Client: Which surface of the target, a MarR family transcriptional regulator from Hyphomicrobiales, does this nanobody cover?

The target sequence is: MTVDTKPGPRRRDAPATEMPDKEGIVGYKLRRAQLVVFHDFLQTFARMKIRPAEFSVLSMIARTPGLKQTEIAEALGIKRANFVALMDGLEARGLADRRKGGADRRSHALHLTPEGERFVRKMVAVWHEHEDRMVDRLGGPQERDRLIELLDRLLAGQEAAKED

The starting nanobody is: QVQLQESGGGLVQPGGSLRLSCAASGGNFGDFLESWVRQAPGEGREWVSSIIIAKGKTFYADSVKGRFTIARDNVKNTLYLLMDSLKSDDTAVYYCAKDAKSYDGVLSTHWGQGTQVTVSS

Predicted starting complex, target first:
């Protein structure tokens, strides 16, 4: 029996040098889970043969029909030359067009075509299917709601800085 | 779940004013773009105004420029539409929409329930 010396002023002198098991670390799991969800989401865009940036442009045109090309590019943070190239592609696919041509294509108002409207609606439906797959992997809507609640707790500190 | 609710609609005479509000509840929604869209009976949806949250840049449809002002209270997380010089053509259900960036800037949209604005003599 090691009788033990009374605990005098002794301390454990060395800090732990091992990291916790990564399978139990919240930040590691969050990053890995986000990559899984993001991968499935991107496969959806590849299947529909459209890049996320192109869909963002279509969605913005749908939200704000009649805004000028320069304004939409500014709103989305896309450099002007890159935006022109994106619009050329969308126009070539018949999804969007530029109204009432002046010489400066960047000043044209942008609208979806009827085919563009159908495409956006289809993409929204496919997005819901992606979300449904994620919910199914979590074990159903109750588990999704529980996960969201826990994630909201992690985010709550930023809201406290806003209250005053 | 983020929920959006508009308020402030009502009956007003031509030339009158209204202030619409759109409050969000149910969590923090990292917003990129917030908009007002209206729909008159038997008509399609018509975009009215938008604001880019980070930059405060505002945009207006030609039909409302100079009469309507979009504004946001960042503390209350509330979007407003100040409507002056109202005309009968402004009669519609007004919806707010909030777009958040999803993965790498892809947009997703939440819509409100709508509030009725009626301009008649």
């Amino acid at each position: 029996m090691t009788v033990d010396t009374k605990p005098g002023p002794r301390r454990r002198d060395a800090p732990a040098t091992e990291m916790p098991d990564k399978e139990g670390i919240v930040g590691y799991k969050l990053r890995r889970a986000q990559l899984v969800v993001f991968h499935d989401f991107l496969q959806t865009f590849a299947r529909m043969k459209i890049r996320p940036a192109e869909f963002s442009v279509l969605s913005m045109i749908a939200r704000t029909p009649g805004l000028k090309q320069t304004e939409i590019a500014e709103a989305l943070g896309i450099k002007r030359a890159n935006f022109v190239a994106l619009m050329d592609g969308l126009e070539a696919r018949g999804l969007a067009d530029r109204r009432k041509g002046g010489a400066d294509r960047r000043s044209h108002a942008l609208h979806l075509t009827p085919e563009g409207e159908r495409f956006v609606r289809k993409m929204v439906a496919v997005w819901h299917e992606h979300e449904d797959r994620m919910v199914d992997r979590l074990g159903g809507p109750q588990e999704r709601d529980r996960l969201i609640e826990l994630l909201d707790r992690l985010l709550a500190g930023q809201e406290a800085a806003k209250e005053d | 779940q983020v929920q959006l609710q508009e308020s402030g609609g009502g009956l007003v005479q031509p030339g009158g004013s209204l202030r619409l509000s759109c409050a969000a509840s149910g969590g923090n929604f990292g917003d990129f773009l917030e908009s007002w869209v209206r729909q008159a009976p038997g008509e399609g949806r018509e975009w009215v105004s938008s604001i880019i949250i980070a930059k405060g840049k505002t945009f207006y449809a030609d039909s409302v420029k100079g009469r309507f002002t979009i504004a946001r209270d960042n503390v209350k997380n509330t979007l407003y539409l100040l409507m002056d010089s109202l005309k009968s053509d402004d009669t519609a259900v007004y919806y707010c929409a909030k777009d958040a960036k999803s993965y790498d800037g892809v947009l997703s949209t939440h819509w409100g329930q709508g509030t009725q604005v009626t301009v008649s003599s």

Consultant: It covers a mostly helical surface. The binder's CDR3 loop reaches an aromatic patch formed by target F38, F41, F55 and W127, and crosses the helix bearing target S56, S59, M60 and R63. CDR1, CDR2 and framework W47 cover the stretch from target M60 to L76. Numbering is sequential along each chain, with no antibody scheme. All structures and outcomes here are computed, not measured.

Client: What does T109K do to the binder?

Consultant: The design ranks far worse than the start. Binder T109, in CDR3, hydrogen-bonds to target R63, and with lysine there is no reliable model of the complex. A long, positive side chain probably sits poorly beside that arginine.

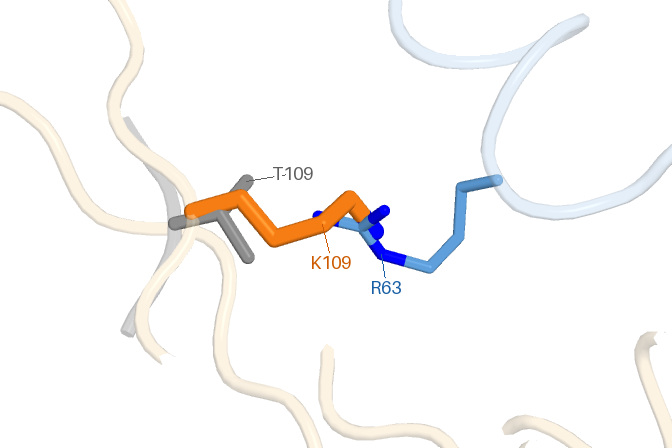
Binder T109K beside target R63, overlaid on the earlier pose, with the old side chain gray, the new one orange and the target blue. Here and below, any dashes link polar atoms that lie close in one sampled model; the text goes by what most predictions agree on, which may be fewer bonds.

Client: And V106I, also in CDR3?

Consultant: This is expected to be a much weaker binder. The valine nestles among target F41, F45, F55 and W127, while the isoleucine design has no dependable placement. The pocket may lack room for even one more carbon.

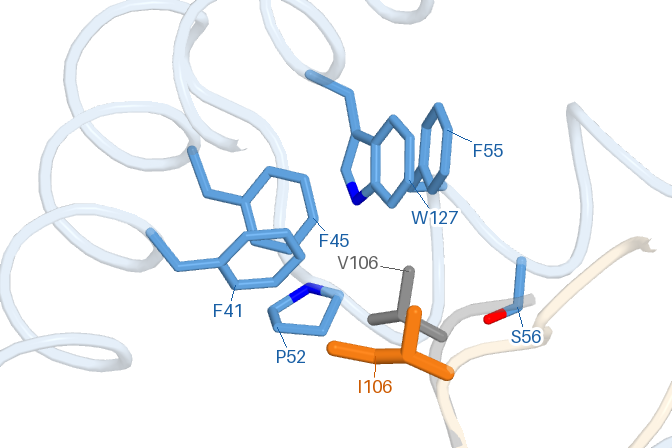
Binder V106I with target F41, F45, F55 and W127.

Client: What about S35R in CDR1?

Consultant: It ranks better and becomes the running best. Serine only grazes target R63, whereas arginine lies against it despite their like charges. The pose shifts: binder S50 gains a hydrogen bond to target T64, and binder F32 trades target L76 for M60. Binder L33 loses target M60, and binder W47 loses target L67. The benefit may come from this resettling as a whole.

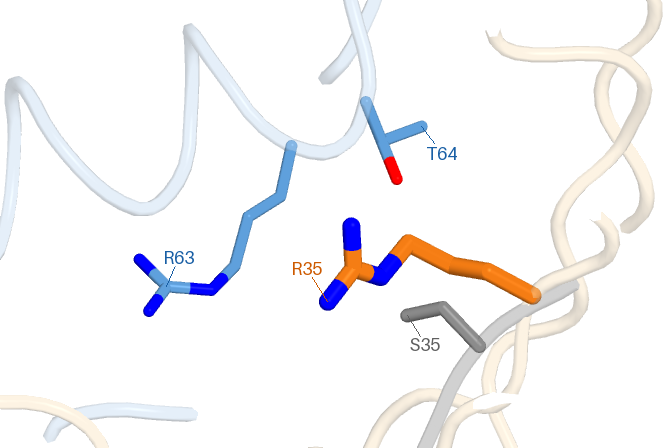
Binder S35R with target R63 and T64.

Client: With R35 in place, how does L107W fare?

Consultant: It ranks far worse. This CDR3 leucine rests on target S59, M60 and R63, and the tryptophan design cannot be placed with confidence. The large ring may be hard to fit in this version of the interface.

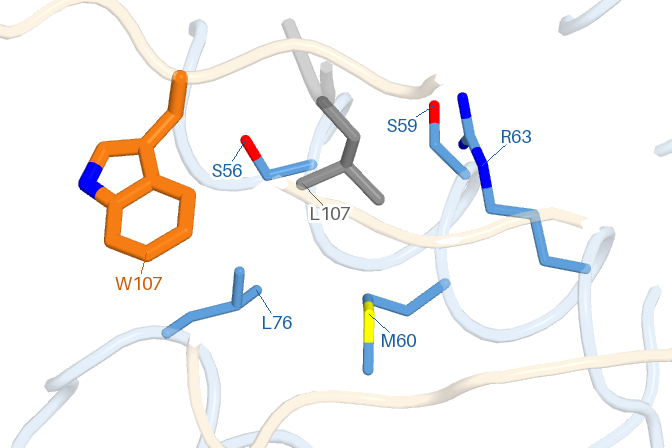
Binder L107W overlaid on the earlier pose, with target S56, S59, M60, R63 and L76.

Client: And L107Q?

Consultant: A much weaker binder is expected, and again the pose is uncertain. Glutamine is close to leucine in size but polar, which suggests that nonpolar contact around target M60 matters.

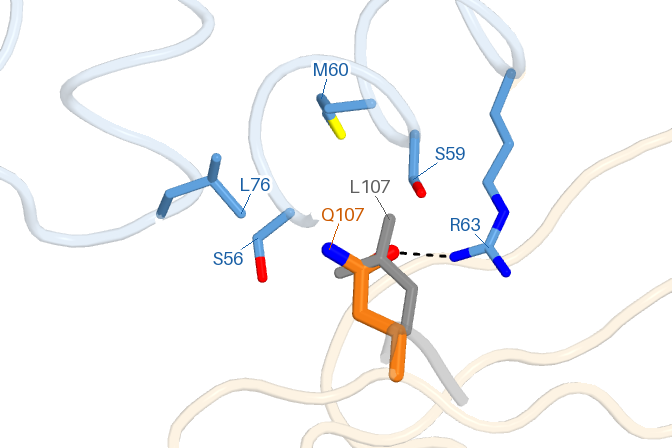
Binder L107Q with target S56, S59, M60, R63 and L76.

Client: What happens with K101M in CDR3?

Consultant: The design ranks worse, so the lysine stays. Both side chains touch target L76, and binder V106 even gains contact with target F45. The contacts do not explain the decline.

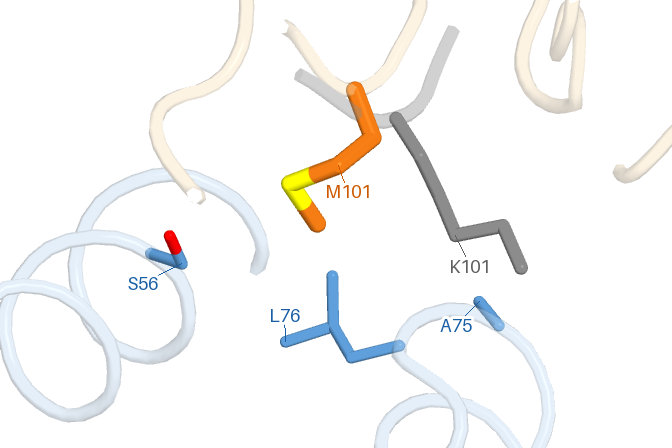
Binder K101M with target S56, A75 and L76.

Client: How about reversing a charge with R35E?

Consultant: That ranks worse than the running best. Glutamate might seem a natural partner for target R63, but it replaces an arginine that lies against that residue, and no trustworthy pose emerges. Fit may matter more than charge pairing here.

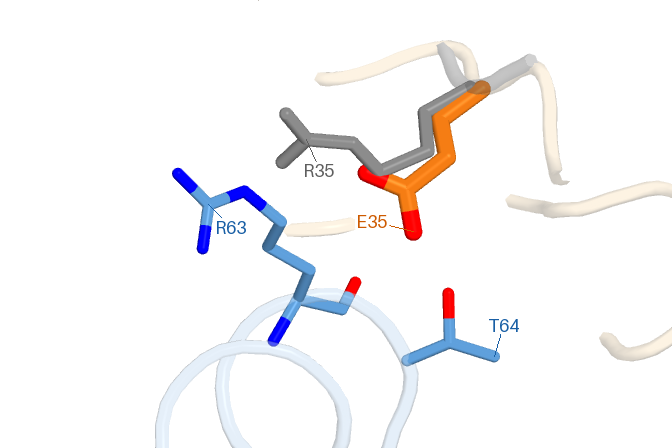
Binder R35E overlaid on the earlier pose, with target R63 and T64.

Client: What does F32I+D104A give?

Consultant: It is expected to be a stronger binder, and both substitutions join R35 in the running best. In CDR1, phenylalanine touches target M60 and A75, while isoleucine touches A75 and L76. In CDR3, alanine keeps the aspartate's contacts with target F38 and F41 and adds P52. Binder K101 also gains a hydrogen bond to the backbone of target L76, while binder L107 loses its packing against target R63. Removing a charge from an aromatic patch plausibly helps, but neither substitution can be credited alone.

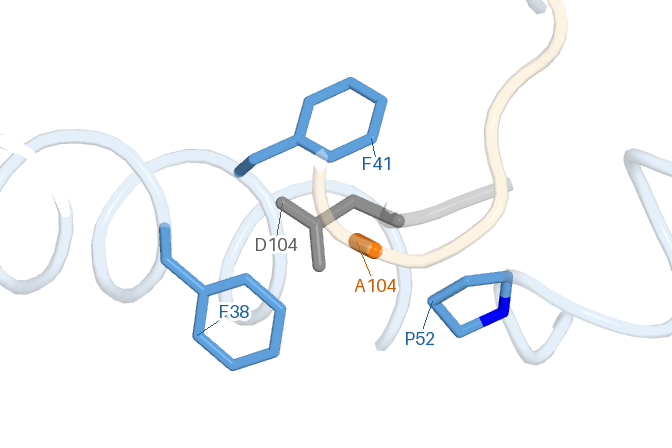
Binder D104A with target F38, F41 and P52.

Client: On that background, what about N28E+L107W?

Consultant: The ranking is about the same, so neither is kept. Binder position 28, in CDR1, has no steady target contact either way. Tryptophan retains leucine's contacts with target M60 and L76, lies against S59 and R63, and hydrogen-bonds to S56. However, binder K101 and G105 lose their hydrogen bonds to target L76 and S56, so gains and losses may cancel. Given the earlier L107W result, tolerance for the ring seems to depend on the rest of the binder.

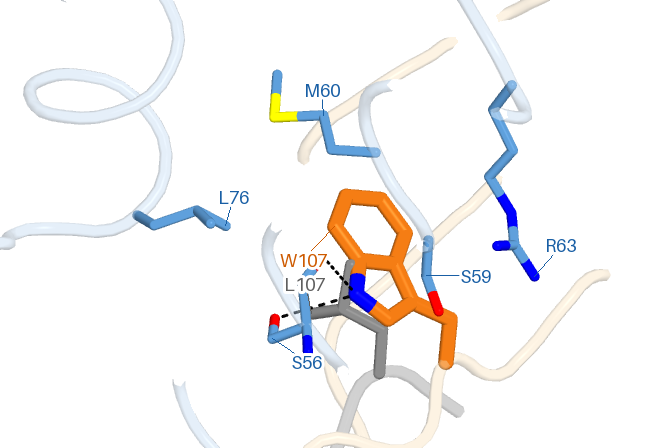
Binder L107W with target S56, S59, M60, R63 and L76.

Client: And I52T+L107Y?

Consultant: This pair ranks far worse. In CDR2, threonine gives up isoleucine's contact with target L67. Tyrosine touches target M60 and R63 but lacks leucine's contact with L76 and its backbone hydrogen bond to R63. The salt bridge from binder K57 to target E71 also disappears. Either substitution, or both, could be responsible.

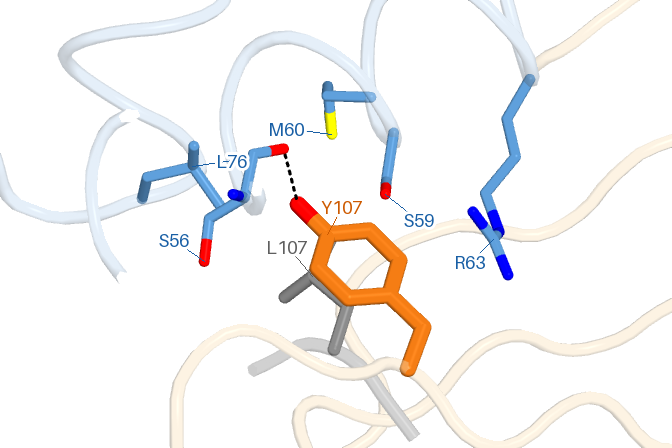
Binder L107Y with target S56, S59, M60, R63 and L76.

Client: What does D99I do in CDR3?

Consultant: It is expected to make a much weaker binder. Aspartate forms a salt bridge with target R63, whereas isoleucine touches target M60 instead. The pose shifts, and binder R35 moves from target R63 to T64. The aspartate probably anchors target R63 and may offset the repulsion between the neighbouring arginines.

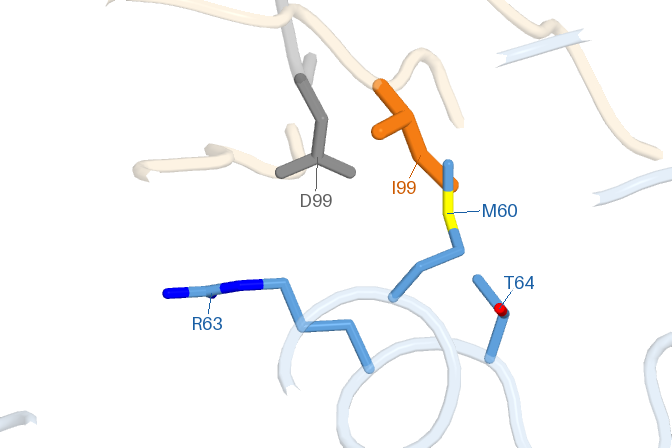
Binder D99I with target M60, R63 and T64.

Client: How does Y103W compare?

Consultant: It comes out about level and is not kept. This CDR3 tyrosine contacts target V37, F38 and F41 and hydrogen-bonds to H130. Tryptophan holds only the phenylalanines, which binder A104 stops touching, apparently at little net cost.

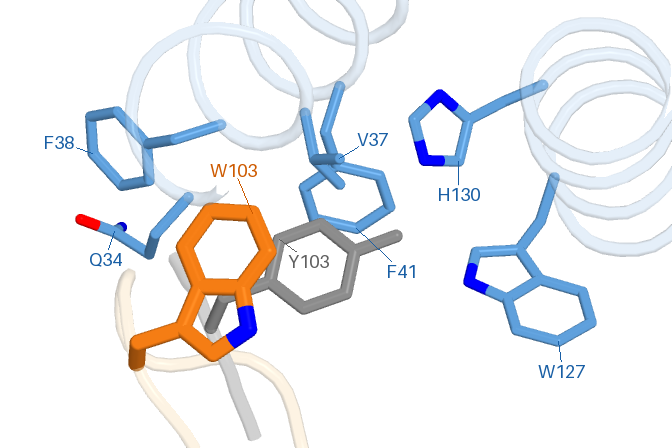
Binder Y103W with target V37, F38, F41 and H130.

Client: And removing that side chain with Y103G?

Consultant: The ranking is again essentially unchanged, and tyrosine stays. Glycine has no steady contact with the target, so the ring's packing and hydrogen bond seem to contribute less than the structure suggests. Before this design in the sequence comes G105F, which is a separate question.

Client: What is the outcome of G105F?

Consultant: It ranks about the same as the running best and is not kept. The backbone at this CDR3 position hydrogen-bonds to target S56 with either residue. Phenylalanine adds contact with target P52, for no evident benefit.

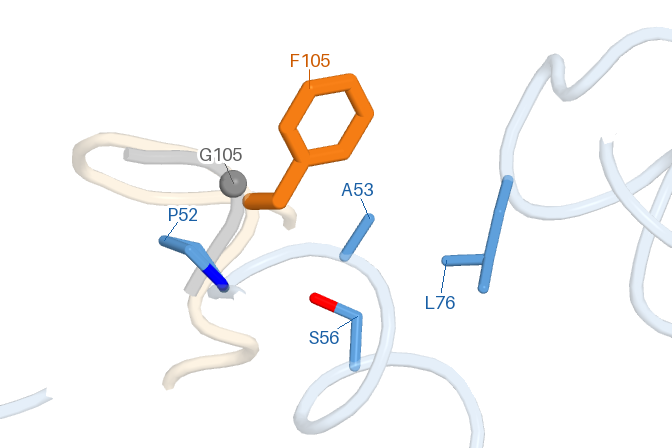
Binder G105F with target P52, A53, S56 and L76.

Client: How should I read Y103G, then?

Consultant: It ranks level with the running best, just as Y103W does. Since both a larger ring and no side chain are tolerated beside target F38 and F41, binder position 103 looks permissive.

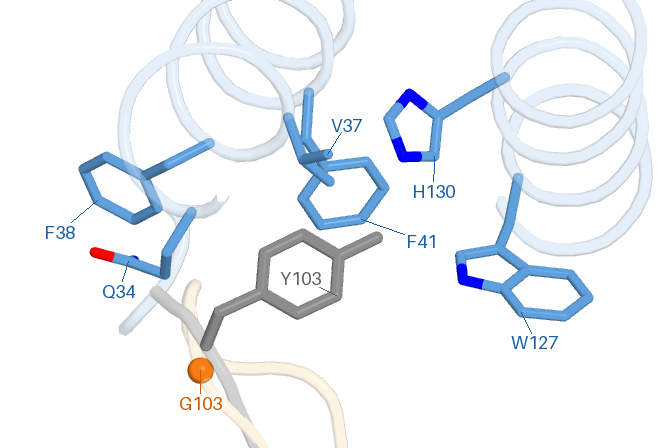
Binder Y103G with target V37, F38, F41 and H130.

Client: What about L33M in CDR1?

Consultant: It ranks better and becomes the running best. Leucine only brushes target M60, R63 and T64, while methionine settles against M60 and R63. Binder L107 also gains contact with target S56. The longer, flexible side chain probably reaches a surface that leucine falls short of.

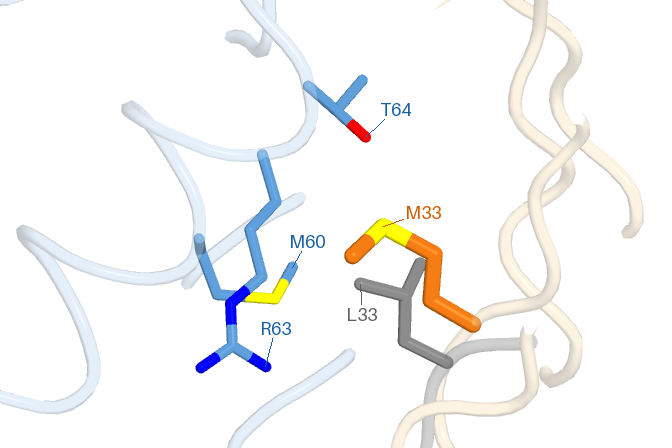
Binder L33M with target M60, R63 and T64.

Client: And M33T from there?

Consultant: A weaker binder is expected, so methionine stays. Threonine hardly reaches target M60 and loses R63, although binder K57 gains packing against target E71. This supports the idea that reach matters at binder position 33.

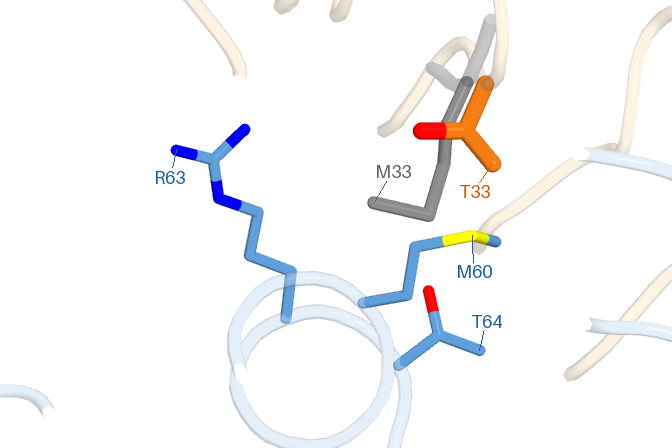
Binder M33T with target M60, R63 and T64.

Client: What does I32L change?

Consultant: The ranking hardly moves, and isoleucine stays. Leucine keeps the contacts with target M60 and A75 and adds L76. Binder K57 gains packing against target E71, and binder G105 bonds to the backbone of target S56. These additions bring no clear advantage, so either isomer seems to suit the site.

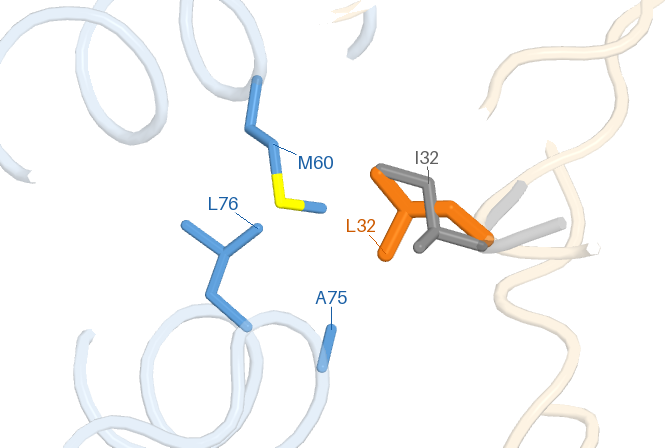
Binder I32L with target M60, A75 and L76.

Client: Which design is best overall?

Consultant: The one carrying F32I+L33M+S35R+D104A, which ranks far better than the start and has a confidently predicted interface.

Its sequence is: QVQLQESGGGLVQPGGSLRLSCAASGGNFGDIMERWVRQAPGEGREWVSSIIIAKGKTFYADSVKGRFTIARDNVKNTLYLLMDSLKSDDTAVYYCAKDAKSYAGVLSTHWGQGTQVTVSS

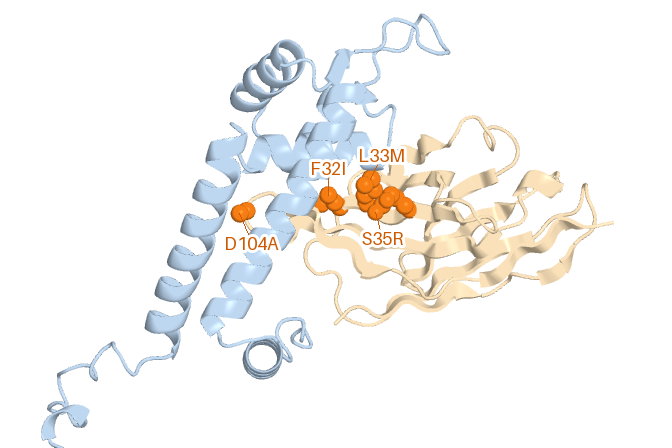
The whole final complex, with the target pale blue, the binder pale orange and side chains that differ from the start as orange spheres.

Client: What does this target want from a binder?

Consultant: The predictions favor an interface built around target R63 and M60. Target R63 takes a salt bridge from binder D99, a hydrogen bond from binder T109 and packing from binder R35. Target M60 suits nonpolar side chains: a long methionine at binder position 33, leucine at 107, and isoleucine or leucine at 32. At the aromatic patch, they favor valine at binder position 106, along with alanine at 104, whose benefit is seen only together with F32I. Binder positions 103 and 105 tolerate large changes in size without gain.

The predictions disfavor the binder substitutions T109K, D99I, R35E and M33T around target R63, as well as V106I, L107Q, K101M and the pair I52T+L107Y. Aromatic rings at binder position 107 are a risk, since designs carrying them at best hold level.